Researcher: The target is membrane steroid-binding protein 1 from Triticum urartu, possibly just one domain of it: MGKLGELSEEELRQYDGSDRTKPLLMAIKGQIYDITRSRTYYGPGGPYAIFAGKDASRALAKMSFEPQDLTSDVSGLGPFELDALIDWEYKFVSRYNMVGTVKEDDSDERRRHKHIPMRPPRAVEAGHLCRSR

The starting design is a 73-residue minibinder: NLLIKILYKAMKLIFYLFSFFIRLRARVRRAGGGEGAEELEETLRKIIEILDELDDELEELAEEEEAEEEAQQ

Where does it sit?

Modeller: All structures and outcomes here are computed, not measured. The binder's first helix runs from the target's Pro47 and Tyr48, past Met63 and Trp88, to Phe80 and Asp83. Its acidic second helix faces the target's Tyr41, Lys91 and Arg95.

Researcher: Binder Glu53, in the second helix, has no lasting contact with the target. Does the binder attach better after E53K?

Modeller: No, it is predicted to attach about as before. Lys53 finds no partner either, which probably explains why reversing the charge matters little.

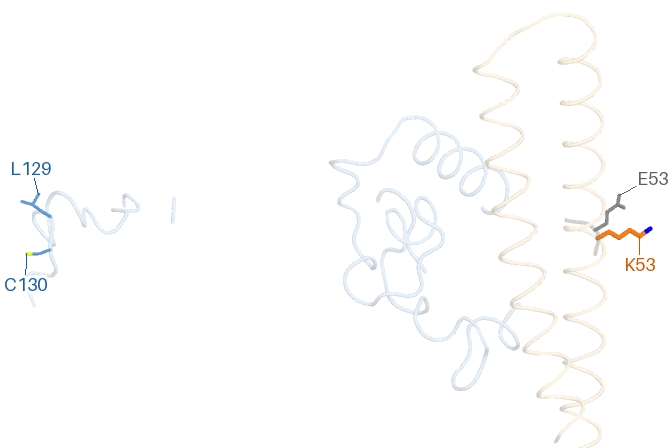
E53K near target Leu129 and Cys130, with the old side chain gray, the new one orange and target residues blue. Each close-up shows one of several predicted models, with close polar atoms joined by dashes; the text follows the consensus of the predictions, so the two can differ.

Researcher: Binder Asp55 hydrogen-bonds to target Tyr41 and forms salt bridges with Lys91 and Arg95. Could D55E boost affinity?

Modeller: Yes, predicted binding improves, and this becomes the running best. Glu55 keeps the salt bridges and the backbone hydrogen bond to Tyr41, though its other hydrogen bond there goes. The longer side chain may reach the positive charges more comfortably.

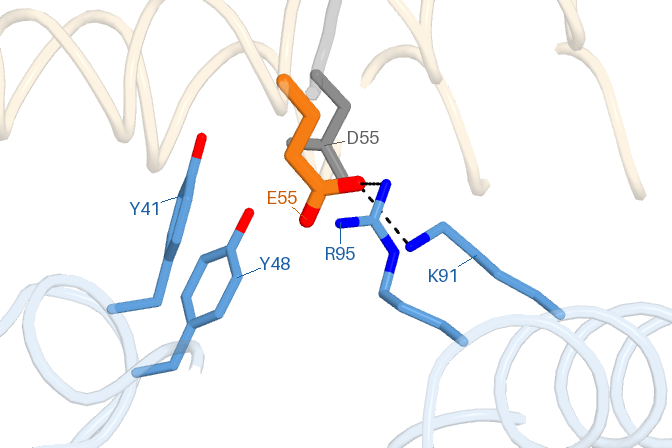
D55E with target Tyr41, Tyr48, Lys91 and Arg95.

Researcher: In the first helix, binder Met11 lies against target Thr40, Tyr41 and Pro47, with a backbone hydrogen bond to Tyr48. Is M11Q bad news?

Modeller: Yes, predicted binding falls. Gln11 hydrogen-bonds to both tyrosines but leaves Pro47, and binder Ile22 loses target Trp88. In this design, the polar gains may not repay the lost packing.

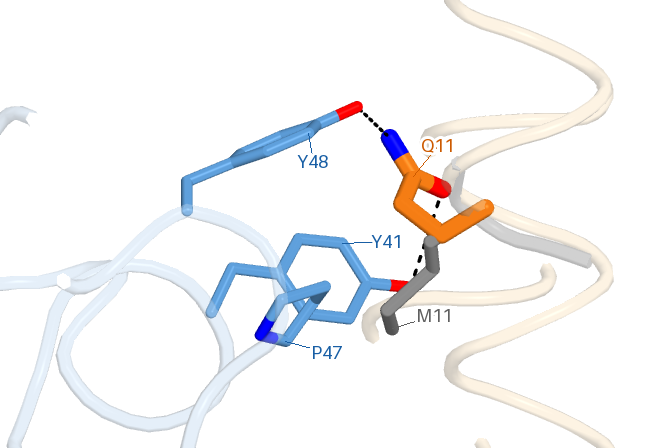
M11Q with target Tyr41, Pro47 and Tyr48, the old binder overlaid on the new pose.

Researcher: Binder Phe15 nestles among target Tyr48, Phe51, Leu60, Met63, Phe65 and Trp88. Is F15M a downgrade from the running best?

Modeller: Yes, a predicted downgrade. Met15 retains only Tyr48, Met63 and Trp88, so here it seems to fill this hydrophobic pocket less fully than the ring.

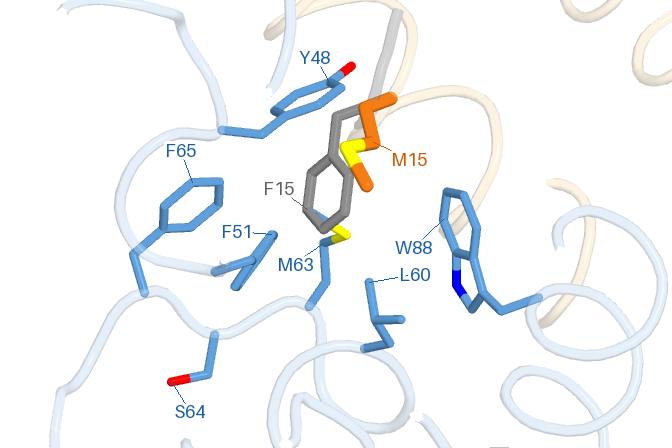
F15M among target Tyr48, Phe51, Leu60, Met63, Phe65 and Trp88.

Researcher: Besides Phe15 in its pocket, binder Glu59 touches target Ser38 and Tyr41, and binder Ala62 grazes Thr40. True or false: F15A+E59V+A62F costs binding.

Modeller: True, predicted binding drops sharply, and no reliable placement emerges. Alanine would leave the pocket largely empty, a plausible cause, but the three mutations cannot be separated.

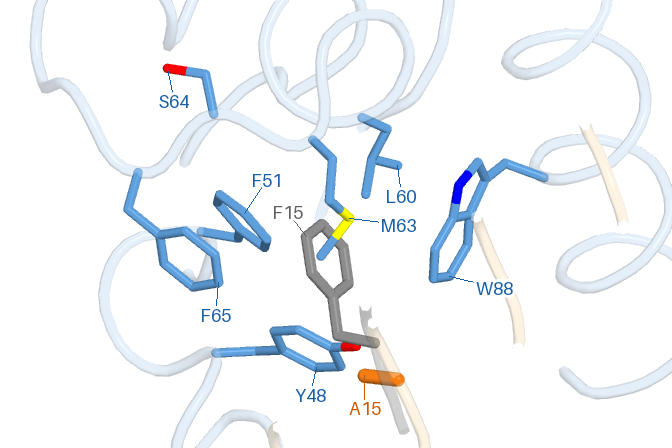
F15A among target Tyr48, Phe51, Leu60, Met63, Phe65 and Trp88.

Researcher: Binder Ile22 rests against target Ala84, Asp87 and Trp88, and Phe15 still fills the pocket. Does F15M+I22F attach better?

Modeller: Yes, far better in the prediction, making it the running best. Met15 touches target Tyr48, Phe51, Met63 and Trp88, while Phe22 keeps isoleucine's partners. Since F15M alone fares worse, I22F makes the difference in this pairing, perhaps by covering the surface beside Trp88 more broadly.

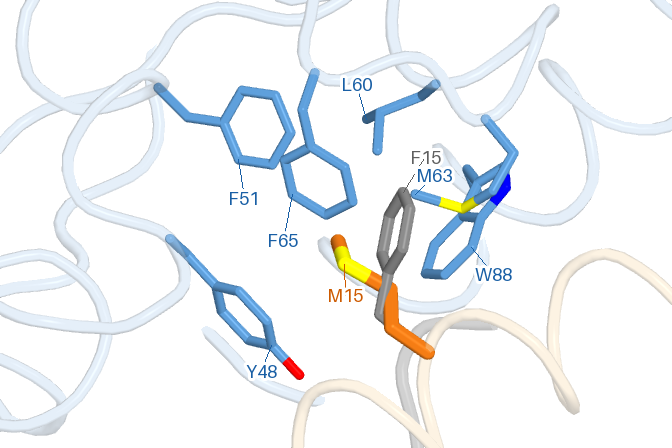
F15M with target Tyr48, Phe51, Met63 and Trp88, the old binder overlaid on the new pose.

Researcher: Binder Glu64, in the second helix, stays clear of the target. Could E64K boost affinity?

Modeller: Yes, predicted binding rises, and the mutation joins the running best. Lys64 also stays clear, so the contacts do not explain the gain.

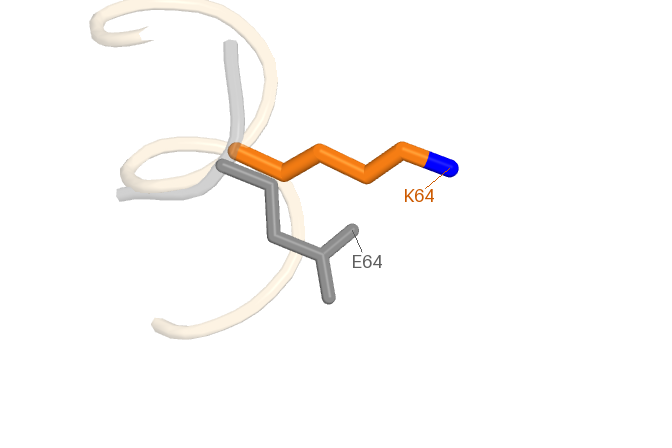
E64K, the old binder overlaid on the new pose, with no target residue close enough to draw.

Researcher: Binder Phe18 leans on target Trp88 and Lys91. Is F18R bad news?

Modeller: Yes, very bad news for predicted binding, with no dependable pose. Arginine probably disrupts the hydrophobic packing while bringing a positive charge beside Lys91.

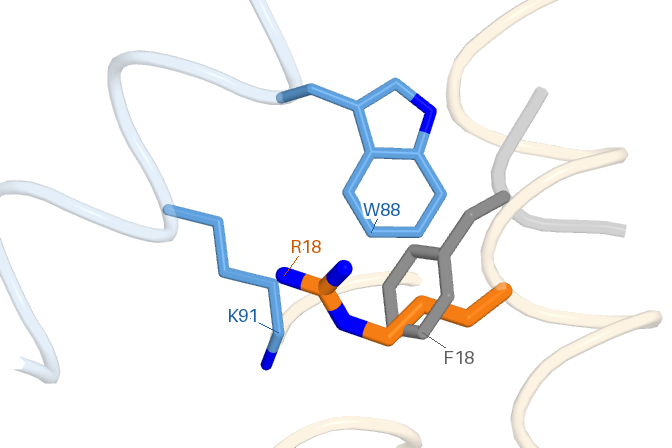
F18R with target Trp88 and Lys91.

Researcher: Binder Lys12 touches target Phe65, while binder Arg25 and Asp52 form salt bridges with target Asp87 and Lys91, respectively. Is K12Y+R25I+D52E a downgrade?

Modeller: Yes, a large predicted downgrade, and the binder's position becomes uncertain. Isoleucine cannot pair with Asp87, which may contribute, though no mutation is isolated.

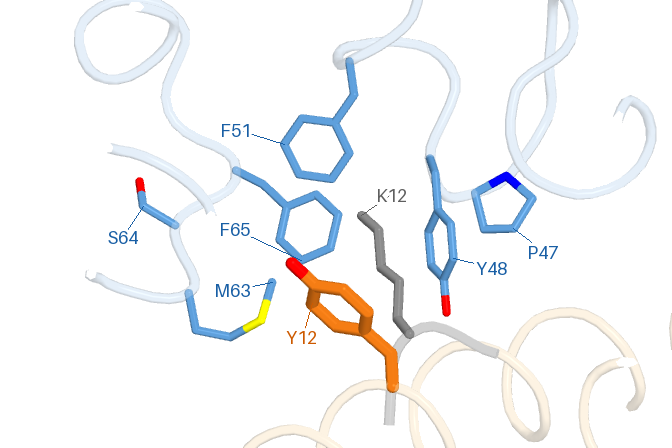
K12Y near target Pro47, Tyr48 and Phe65, the variant overlaid on the earlier pose.

Researcher: Binder Ile14, in the first helix, makes no persistent target contact. True or false: I14N costs binding.

Modeller: False, predicted binding is retained, and the running best stands. Asn14 is equally uninvolved, so this pose apparently needs no hydrophobic group there.

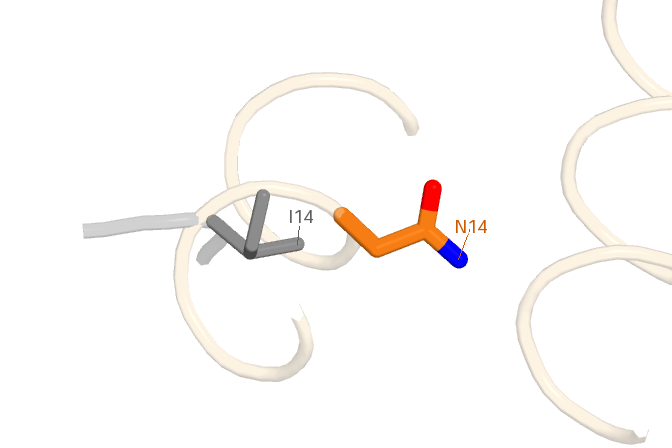
I14N, with no target residue close enough to draw.

Researcher: Binder Lys12 touches target Phe65, and binder Glu59 contacts Ser38 and Tyr41 and pairs with Arg95. Does K12D+E59P attach better?

Modeller: No, the prediction is about as before. Asp12 only brushes target Pro47 and Tyr48, and Pro59 meets Thr40 and Tyr41 but gives up the salt bridge. A new one between binder Asp56 and target Arg37 may compensate.

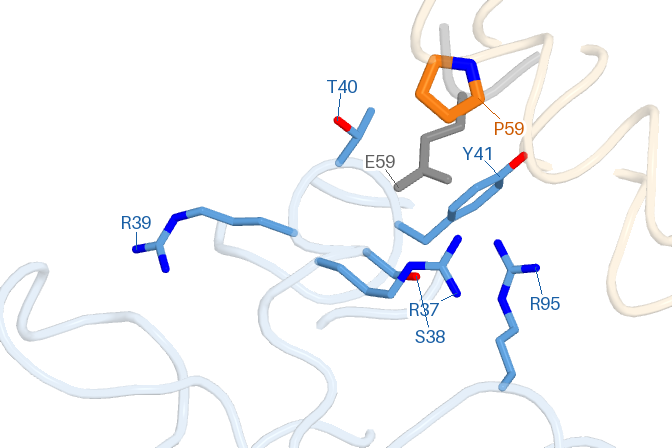
E59P with target Arg37, Ser38, Thr40, Tyr41 and Arg95.

Researcher: Binder Met11 now touches target Tyr41, Pro47 and Tyr48, while binder Leu44 is off the interface. Could M11Q+L44I boost affinity?

Modeller: No, predicted binding stays level. Gln11 adds a hydrogen bond to Tyr48 but leaves Pro47, and Ile44 remains uninvolved. Target Tyr41 swaps binder Glu55 for Leu58 and Glu59 as backbone hydrogen-bond partners, apparently an even trade.

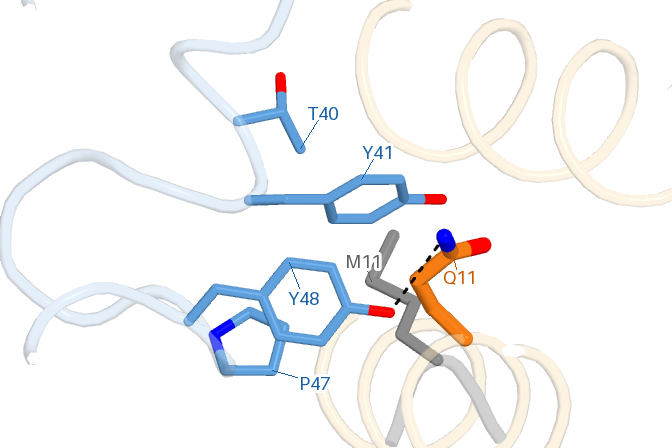
M11Q with target Thr40, Tyr41, Pro47 and Tyr48.

Researcher: With Met11 holding those same contacts, is M11Q alone bad news now?

Modeller: No, it is predicted to be neither good nor bad. Gln11 again trades Pro47 for extra hydrogen bonding to Tyr48. Its earlier penalty thus seems to depend on the rest of the binder.

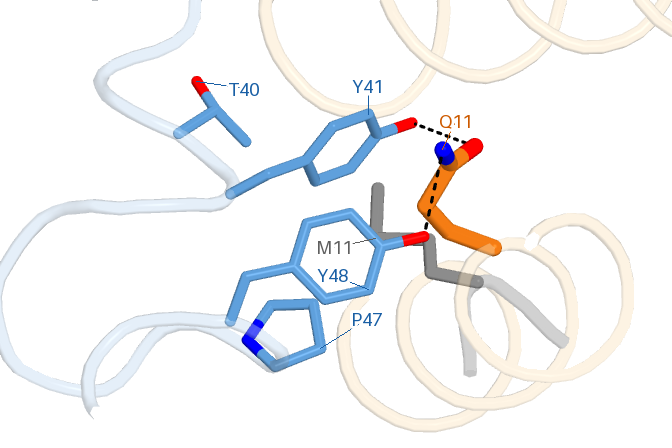
M11Q beside target Thr40, Tyr41, Pro47 and Tyr48.

Researcher: Is M11R, replacing that methionine against target Tyr41 and Pro47, a downgrade?

Modeller: No, a predicted lateral move, so Met11 stays. Arg11 preserves methionine's contacts and hydrogen-bonds to the backbone of target Thr40. Its long aliphatic stem probably stands in for methionine.

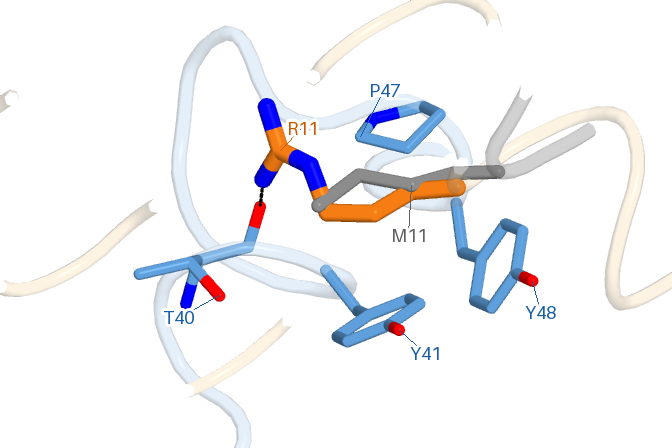
M11R with target Thr40, Tyr41, Pro47 and Tyr48.

Researcher: Binder Phe18 contacts target Trp88 and Lys91, binder Arg27 lies along Phe80, and binder Asp52 pairs with Lys91. True or false: F18L+R27L+D52E costs binding.

Modeller: True, predicted binding weakens. Leu27 and Glu52 keep the old partners, but Leu18 no longer reaches Lys91, and binder Glu55 loses its salt bridge to target Arg95. The smaller side chain at 18 is a suspect, though it is not isolated.

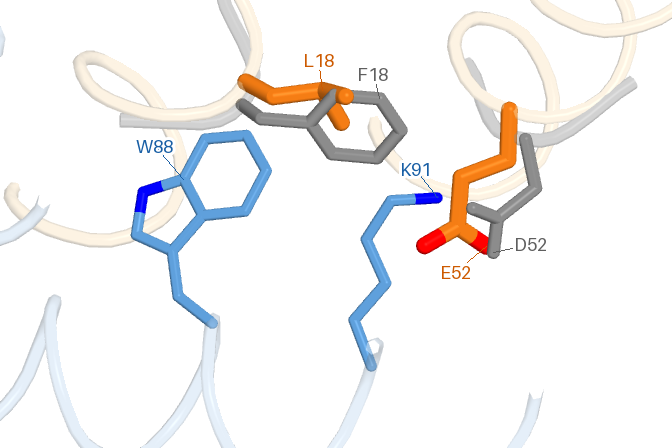
F18L and D52E with target Trp88 and Lys91.

Researcher: Binder Ala26 sits against target Asp83. Does the binder attach better after A26K?

Modeller: No, it is predicted to attach far less well. Lys26 gains a salt bridge to target Asp87, but binder Phe22 loses Ala84, Arg23 loses its hydrogen bond to the Lys62 backbone, and Arg30 loses Phe80. The bulk probably wedges this end of the helix away.

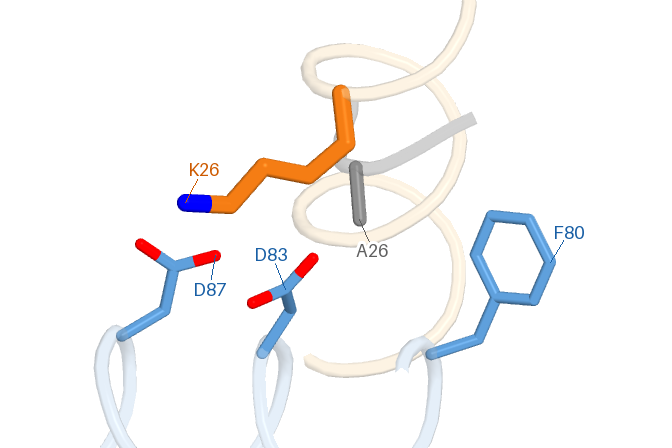
A26K with target Phe80, Asp83 and Asp87.

Researcher: Binder Met11 touches target Tyr41, Pro47 and Tyr48, binder Tyr16 contacts Met63 and Phe65, and binder Glu66 skims Thr40. Could M11Q+Y16P+E66L boost affinity?

Modeller: Yes, predicted binding improves, giving a new running best. Gln11 hydrogen-bonds to target Thr40, while Pro16 and Leu66 make only glancing contact. Binder Lys12 and Ile14 gain backbone hydrogen bonds to target Tyr48, as Lys12 and Met15 leave Phe65. Proline may reshape the helix locally, but no mutation can be credited individually.

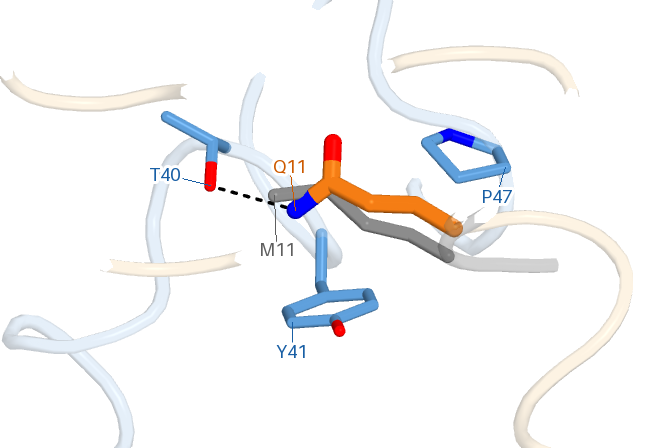
M11Q with target Thr40, Tyr41 and Pro47, the old binder overlaid on the new pose.

Researcher: Which design is best overall?

Modeller: That one, carrying M11Q+F15M+Y16P+I22F+D55E+E64K+E66L. It has a confidently modelled interface and is predicted to bind far better than the start: NLLIKILYKAQKLIMPLFSFFFRLRARVRRAGGGEGAEELEETLRKIIEILDELEDELEELAEKELAEEEAQQ

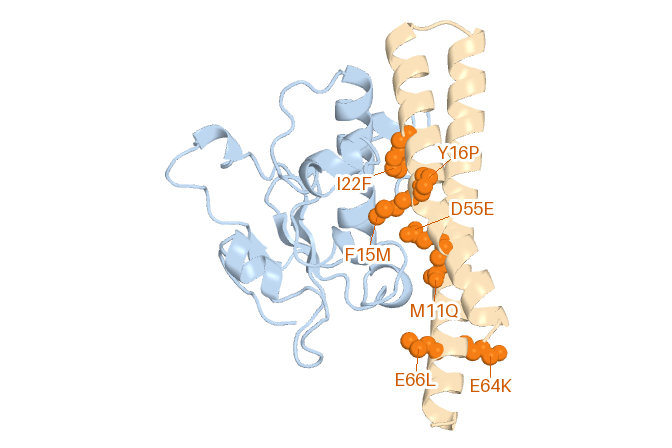
The final complex, with the target pale blue, the binder pale orange and side chains that differ from the start as orange spheres.

Researcher: What does this target want from a binder?

Modeller: The predictions favor a hydrophobic strip along the first helix. Binder position 15 fills the pocket around target Tyr48, Met63 and Trp88, with methionine succeeding when paired with Phe22. Phenylalanines at 18 and 22 cover Trp88, and a small residue at 26 lets the helix lie close. Position 11 accepts methionine, arginine or, depending on context, glutamine.

They also favor complementary charges around that strip: binder Arg25 and Arg30 facing target Asp87 and Asp83, and second-helix acids, notably Glu55, facing target Lys91 and Arg95. They argue against arginine at 18, lysine at 26 and, less certainly, alanine at 15. An added salt bridge or hydrogen bond seems a poor exchange when it disturbs the surrounding packing.